Side-chain replacements in a minibinder against a toxin-antitoxin system toxin

The starting design is an 81-residue minibinder that lays two helices across the strands and loops of its target, the toxin component of a toxin-antitoxin system. All structures and binding outcomes here come from computation rather than experiment.

Target sequence: MTFDWNNEKNIMLKRDRNISFERIIIAIEQDSLLDILEHPNKEKYPNQILLLIEIDRYVYVVPCVLENDVCFLKTIFPSRKYTAKYLDFKGEENEY

Starting design: NREIRRLRRLINLMRYFVPLYDIQIAILERFIAKAEKKGTKKAKKAAKKYKAQKAKLEKKKKRLEKKLARVEAELARAEAQ

Modelled complex:
Amino acid sequence: MTFDWNNEKNIMLKRDRNISFERIIIAIEQDSLLDILEHPNKEKYPNQILLLIEIDRYVYVVPCVLENDVCFLKTIFPSRKYTAKYLDFKGEENEY
Amino acid sequence: NREIRRLRRLINLMRYFVPLYDIQIAILERFIAKAEKKGTKKAKKAAKKYKAQKAKLEKKKKRLEKKLARVEAELARAEAQ
């Protein structure tokens, strides 16, 4: 399994969002993966998934395209919804 | 078959991640054992912290293992058709 990305997108993420694909790789190596989600439209995007990554107590969503042994990282965005769901200790986990 | 290929790719990704938790869990288990053998007040406090870190990793691993098992069962059904 290797990770790849578009270099121009990475430059824009660094400039506009103060985040990078390299930072995601570091986080994965630090066991920060919280979950892997299938794309909600599996018919249209069967090879896409979402990585949920914890960085500095916040959850980032990393949409990826899977092809053979390559996980191609498309973008990175922070998520308030997934931060609340995965890192909120208020007991929102009714197990049903 | 498009669905079978999708499931295989997802399984391949999950199988990459699941063993990564075991590496850190094993390290924490060795630190816990060393700290408990030492038995000082400072060492017991450290062991408690290591146990909490291990429990968090085990929760992440278990979540992913449950998904992997579910997807593996789905693949087996698709291949039997």

On binder helix 1, L13, Y16 and F17 cover a hydrophobic patch that includes target M1, F3, I28, L33 and I36, while binder R6 forms a salt bridge with target E38. On helix 2, K60, R63 and K67 hydrogen-bond to the target backbone at D31, L34 and I36, respectively. This design is the first running best, and every replacement is made in the binder.

For the binder carrying R9H+Q24L, predicted association is strongly disfavored relative to the running best. R9 had hydrogen-bonded to target N47 and rested against target L66, whereas Q24 only grazed target D31. Histidine may lack the reach of arginine, but the variant cannot be placed reliably, so its contacts are unknown.

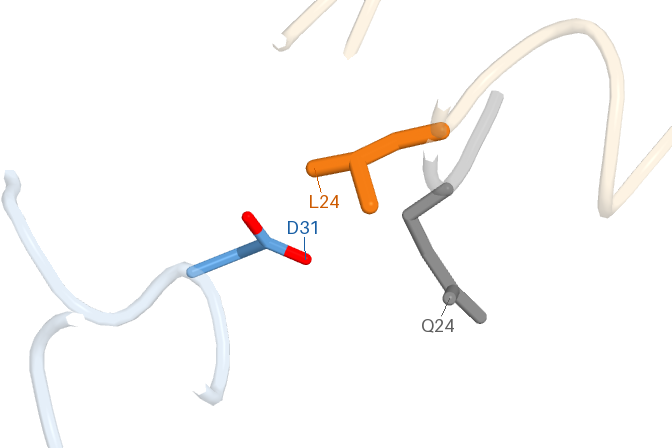
Q24L near target D31, with the variant laid onto the earlier pose, the old side chain in gray, the new in orange and the target in blue. Throughout, dashed lines are the polar contacts of just the one model drawn; the text follows the consensus of the predictions, so the two can differ.

When R2Q+Y16W is introduced, modelled binding is greatly weakened. In the running best, R2 hydrogen-bonds to the backbone of target E43, and Y16 lies against target M1 and F3. No dependable pose emerges to show which helix 1 replacement is responsible.

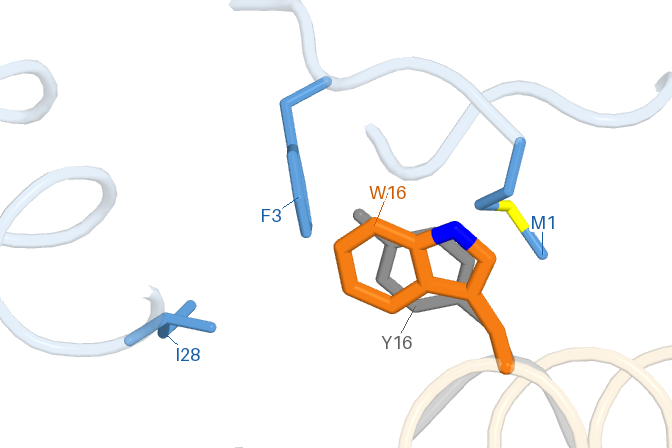
Y16W beside target M1, F3 and I28.

The R9D+K67E variant's predicted affinity falls sharply, and its placement is uncertain. Each replacement turns a positive side chain negative. K67 had formed a salt bridge with target D35, so repulsion from this acidic surface is a plausible cause.

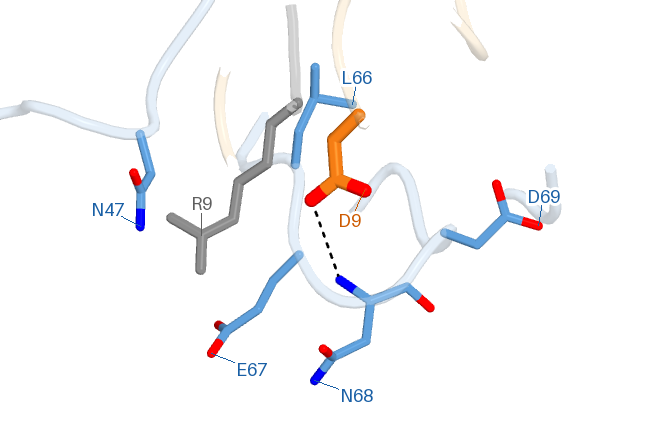
R9D with target N47, L66, E67, N68 and D69.

With R6Q+Q24K+R63F, computed association is much less favorable. Q6 gives up the salt bridge to target E38 for a hydrogen bond to the backbone of target Q48, and K24 pairs with target D31. F63 still touches target D35 but cannot donate arginine's hydrogen bond to target L34. The new polar contacts apparently fail to repay the losses.

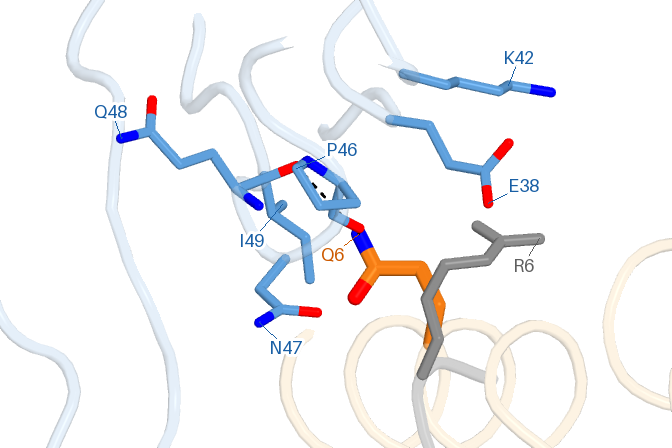
R6Q among target E38, K42, P46, N47 and Q48.

Introducing Y21W+K60Y greatly weakens predicted binding. Y21 and K60 had hydrogen-bonded to the target backbone at L33 and D31; the new rings simply lean on target L33 and L34. Nonpolar contact seems a poor substitute for hydrogen bonds along this loop.

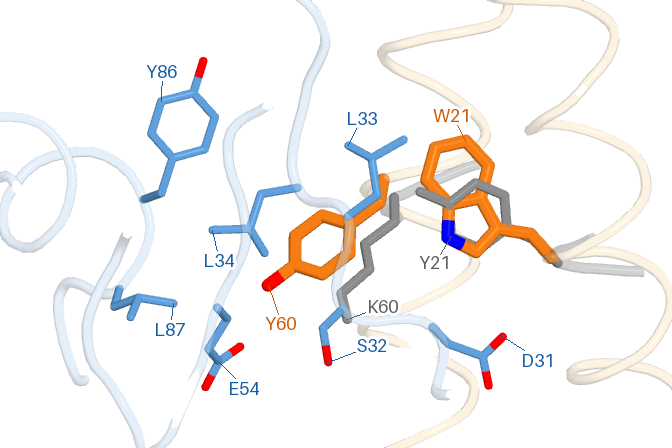
K60Y and Y21W near target D31, S32, L33 and L34.

The R6F+L20K variant's predicted affinity increases, and it becomes the running best. R6 had paired with target E38 but also sat near the positive target K42. F6 avoids that repulsion and lies against target E38, N47 and I49. Farther along helix 1, K20 forms a salt bridge with target E29, where leucine only brushed target D31. Either change could account for the gain.

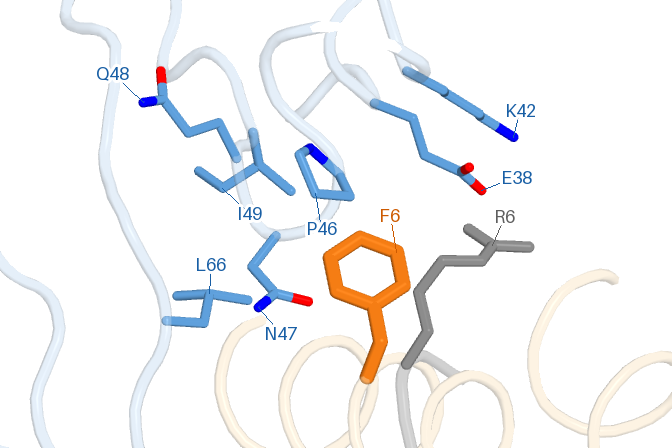
R6F among target E38, K42, N47 and I49.

For the binder carrying F6L+N12E+K20N, modelled association is strongly disfavored, with no trustworthy pose. The variant removes both the new ring and the lysine that paired with target E29, and it puts an acid at a position near target D69. Any of these could be costly.

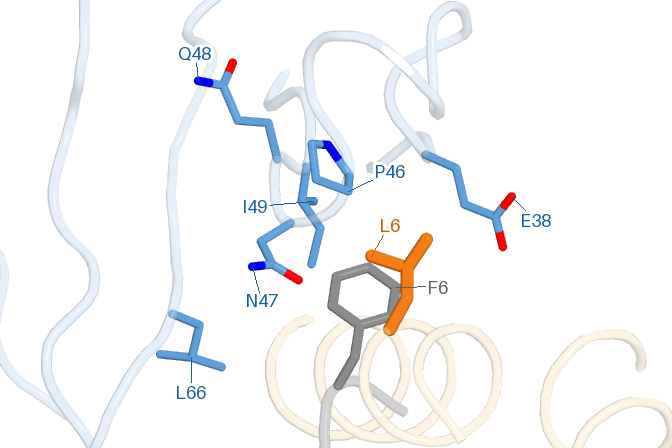
F6L beside target E38, N47 and I49.

When R2M+E3R+Y16W is introduced, predicted binding improves, and all three replacements are carried forward. Neither R2 nor E3 had a stable contact in the running best. Now M2 grazes target N47, and R3 pairs with target E38, although target K42 is close. The larger ring of W16 keeps target M1 and F3 and also reaches target I28. Y16W fared badly earlier alongside R2Q, a reminder that one combination cannot settle the worth of a replacement.

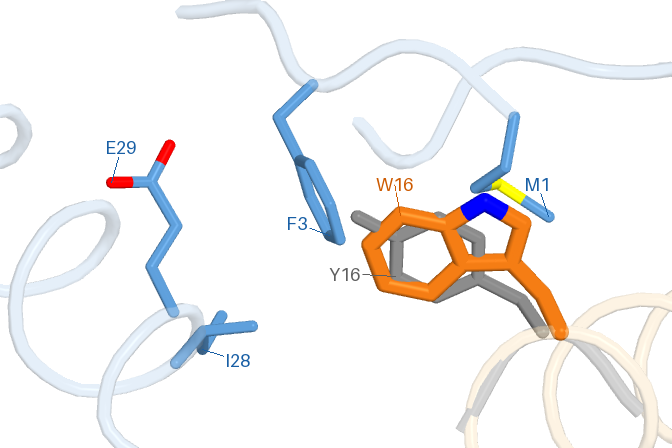
Y16W with target M1, F3, I28 and E29.

The R3E+W16Y variant's computed affinity decreases. These reversions remove the salt bridge to target E38 and the contact with target I28. Because binder M2 stays, the comparison suggests that R3, W16 or both contribute, though it cannot separate them.

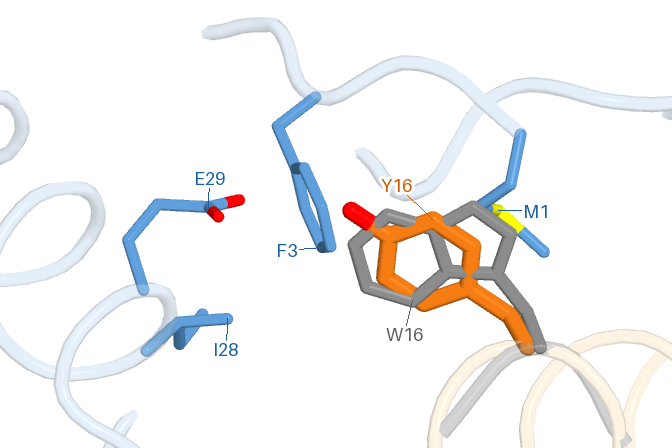
W16Y with target M1, F3, I28 and E29.

With F6R+K60Q+K67E, association is predicted to be far less favorable. The variant gives up the ring against target I49 and the helix 2 lysines that bond to the backbone of target D31 and I36. Disturbing both helices may be too much, but the pose is too uncertain to show what replaces these contacts.

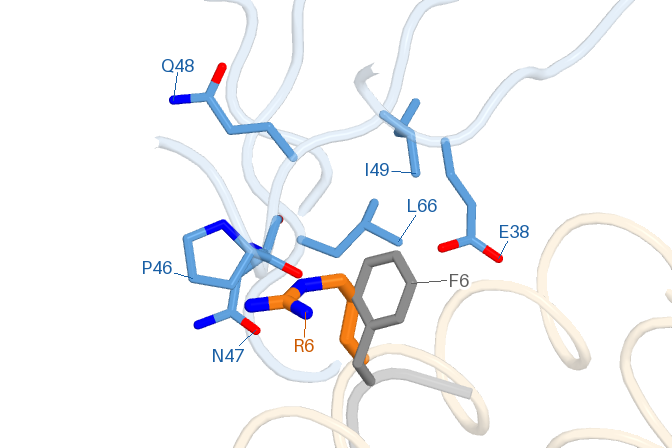
F6R laid onto the earlier pose, near target E38, N47 and I49.

Introducing L13V+Y21R+L57K weakens modelled binding. R21 and K57 each form a salt bridge with target D31, and R21 preserves tyrosine's hydrogen bond to target L33. The shorter V13, however, touches target M1 and L66 and no longer reaches target I36. That loss may outweigh the added charge pairs, which often yield little when exposed to water.

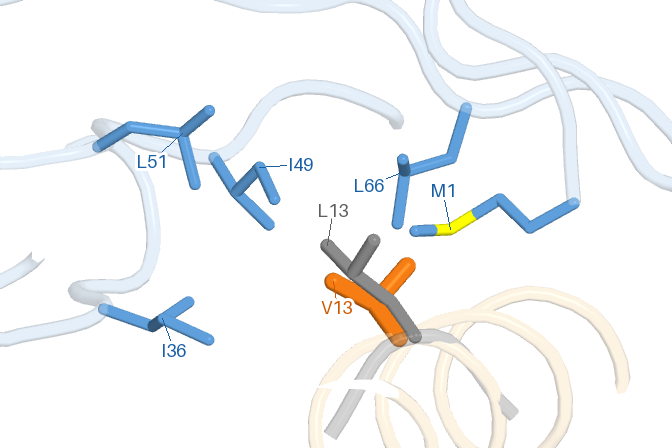
L13V among target M1, I36, I49, L51 and L66.

The R9K+R63Q+K67E variant's expected affinity decreases. K9 keeps target L66 but loses target E67, and Q63 hydrogen-bonds to target D35 instead of the backbone of target L34. The new glutamate at binder position 67 touches target L37 and sets a negative charge near target D35. Turning that attraction into repulsion probably contributes.

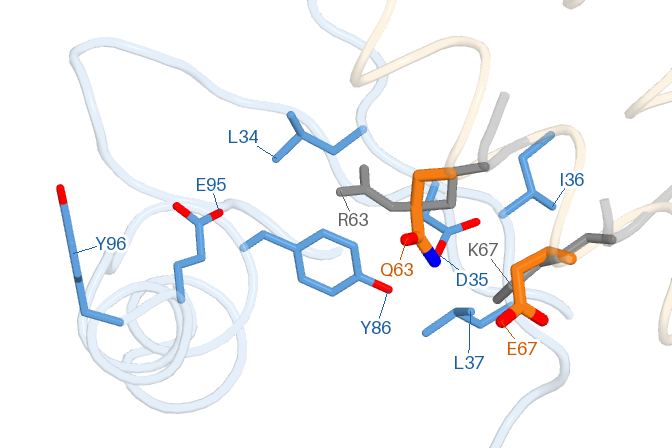
R63Q and K67E along target L34, D35, I36, L37 and Y86.

For the binder carrying F6I+K20E+Q24M, computed association is strongly disfavored. In the current running best, K20 and Q24 only skim target D31. Branched isoleucine may fit the F6 site poorly, and E20 may be repelled by nearby target acids, but no reliable pose is available to check either idea.

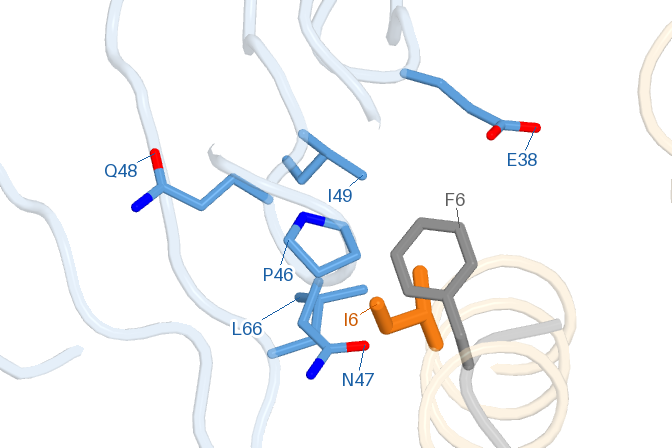
F6I laid onto the earlier pose, near target E38, N47 and I49.

When N12R+F17L+R63A is introduced, predicted binding is greatly weakened. Position 12, previously marginal, gains a salt bridge to target D69 and a hydrogen bond to the backbone of target N68. Yet L17 keeps only target L33, losing target I28 and I36, and A63 makes no lasting contact. Gains at the rim seem unable to offset losses at the center.

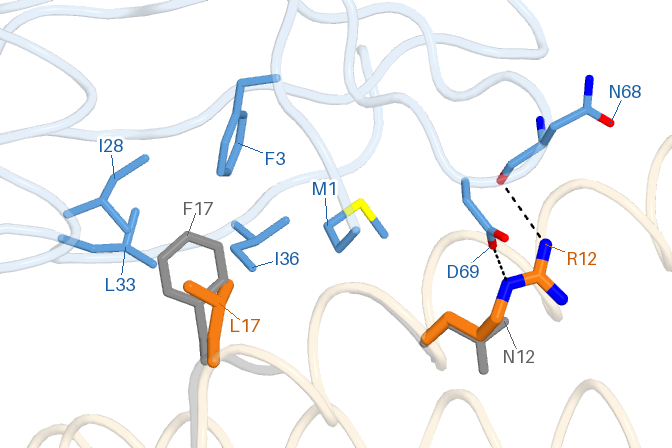
F17L and N12R with target I28, L33, I36, N68 and D69.

The W16L+K67E variant's modelled affinity drops steeply. L16 reaches target M1 but neither F3 nor I28 of the target. The glutamate loses lysine's bonds to target D35 and I36, and nearby binder R63 also lets go of target L34 and D35. The hydrophobic and polar parts of the interface both appear to suffer.

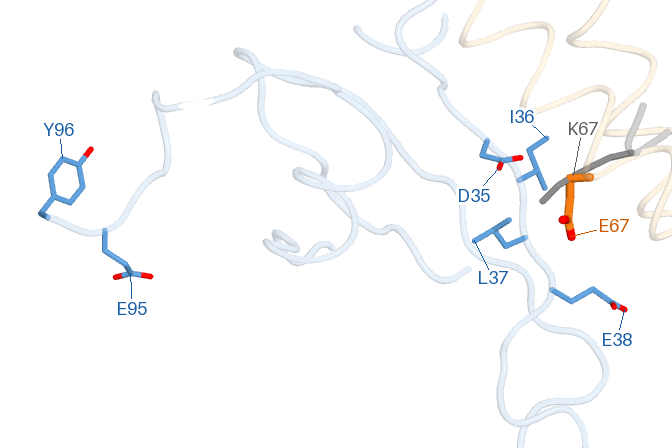
K67E beside target D35, I36, L37 and E38.

With F17W+K59Q, predicted association is strongly disfavored. K59 had only a glancing contact with target E92, which glutamine loses. W17 retains target I28 and L33 but exchanges target I36 for L51, and binder M14 also loses target I36. The bulkier ring may disturb the fit around that residue, although its effect is not isolated.

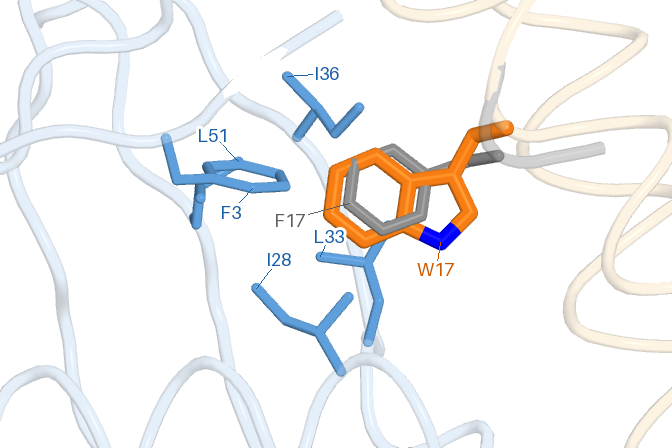
F17W among target F3, I28, L33, I36 and L51.

Introducing M2S+W16I+F17I weakens computed binding. S2 loses methionine's slight contact with target N47. Of the surface the rings covered, I16 keeps only target M1 and I17 only target L33, while binder L13 and M14 lose target I36. Hydrophobic character alone seems insufficient without the reach of the aromatic side chains.

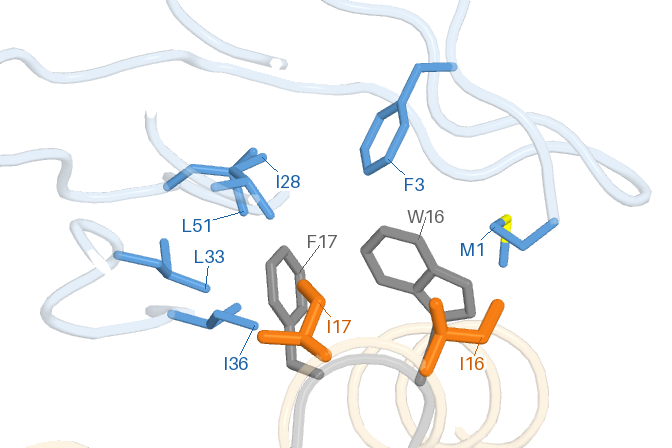
F17I and W16I with target M1, F3, I28, L33 and I36.

The F17M+R63W variant's predicted affinity decreases greatly. Flexible M17 preserves phenylalanine's contacts with target I28, L33 and I36. W63 rests on target L34 and D35 but lacks arginine's backbone hydrogen bond and its contact with target Y86. Binder Y21 also loses its hydrogen bond, and binder L13 and W16 lose target I36 and I28, respectively, so the cost may be spread across the interface.

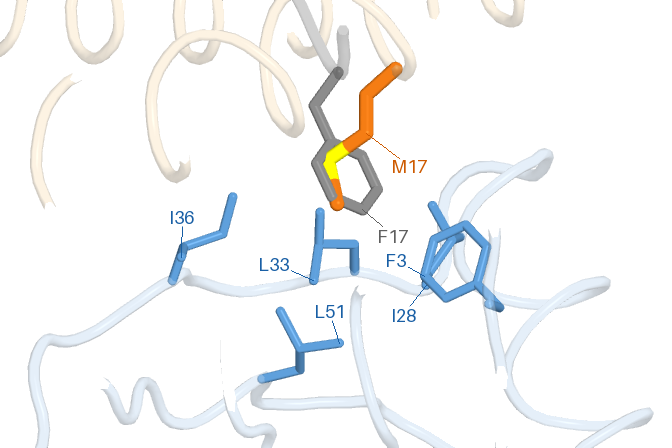
F17M among target F3, I28, L33, I36 and L51.

The best design overall carries R2M+E3R+R6F+Y16W+L20K, all on helix 1. It is predicted to bind better than the starting design, and its interface is modelled with confidence.

Final design: NMRIRFLRRLINLMRWFVPKYDIQIAILERFIAKAEKKGTKKAKKAAKKYKAQKAKLEKKKKRLEKKLARVEAELARAEAQ

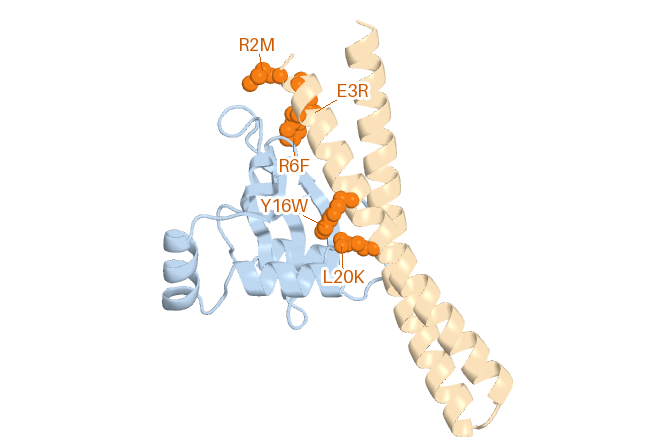
The final complex, with the target in pale blue, the binder in pale orange and side chains that differ from the start as orange spheres.

Against this target, the predictions favor a well-fitted hydrophobic face on binder helix 1. Binder L13, M14, W16 and F17 together cover target M1, F3, I28, L33 and I36, while binder F6 lies against target E38, N47 and I49. Along the polar border, they favor long, positive side chains and hydrogen-bond donors: binder R3 and K67 pair with target E38 and D35, and binder Y21, K60, R63 and K67 bond to the target backbone between D31 and I36.

The predictions disfavor variants with smaller side chains at binder positions 13, 16 or 17, tryptophan at 17, glutamate at 67, or a loss of the backbone hydrogen bonds from 21, 60 and 63. Extra salt bridges to target D31 or D69 do not rescue the variants that gain them. Since every variant combines replacements, these preferences are inferences, but together they favor a binder that keeps target I36 covered, bonds to the neighboring backbone and meets target D35 and E38 with positive charge.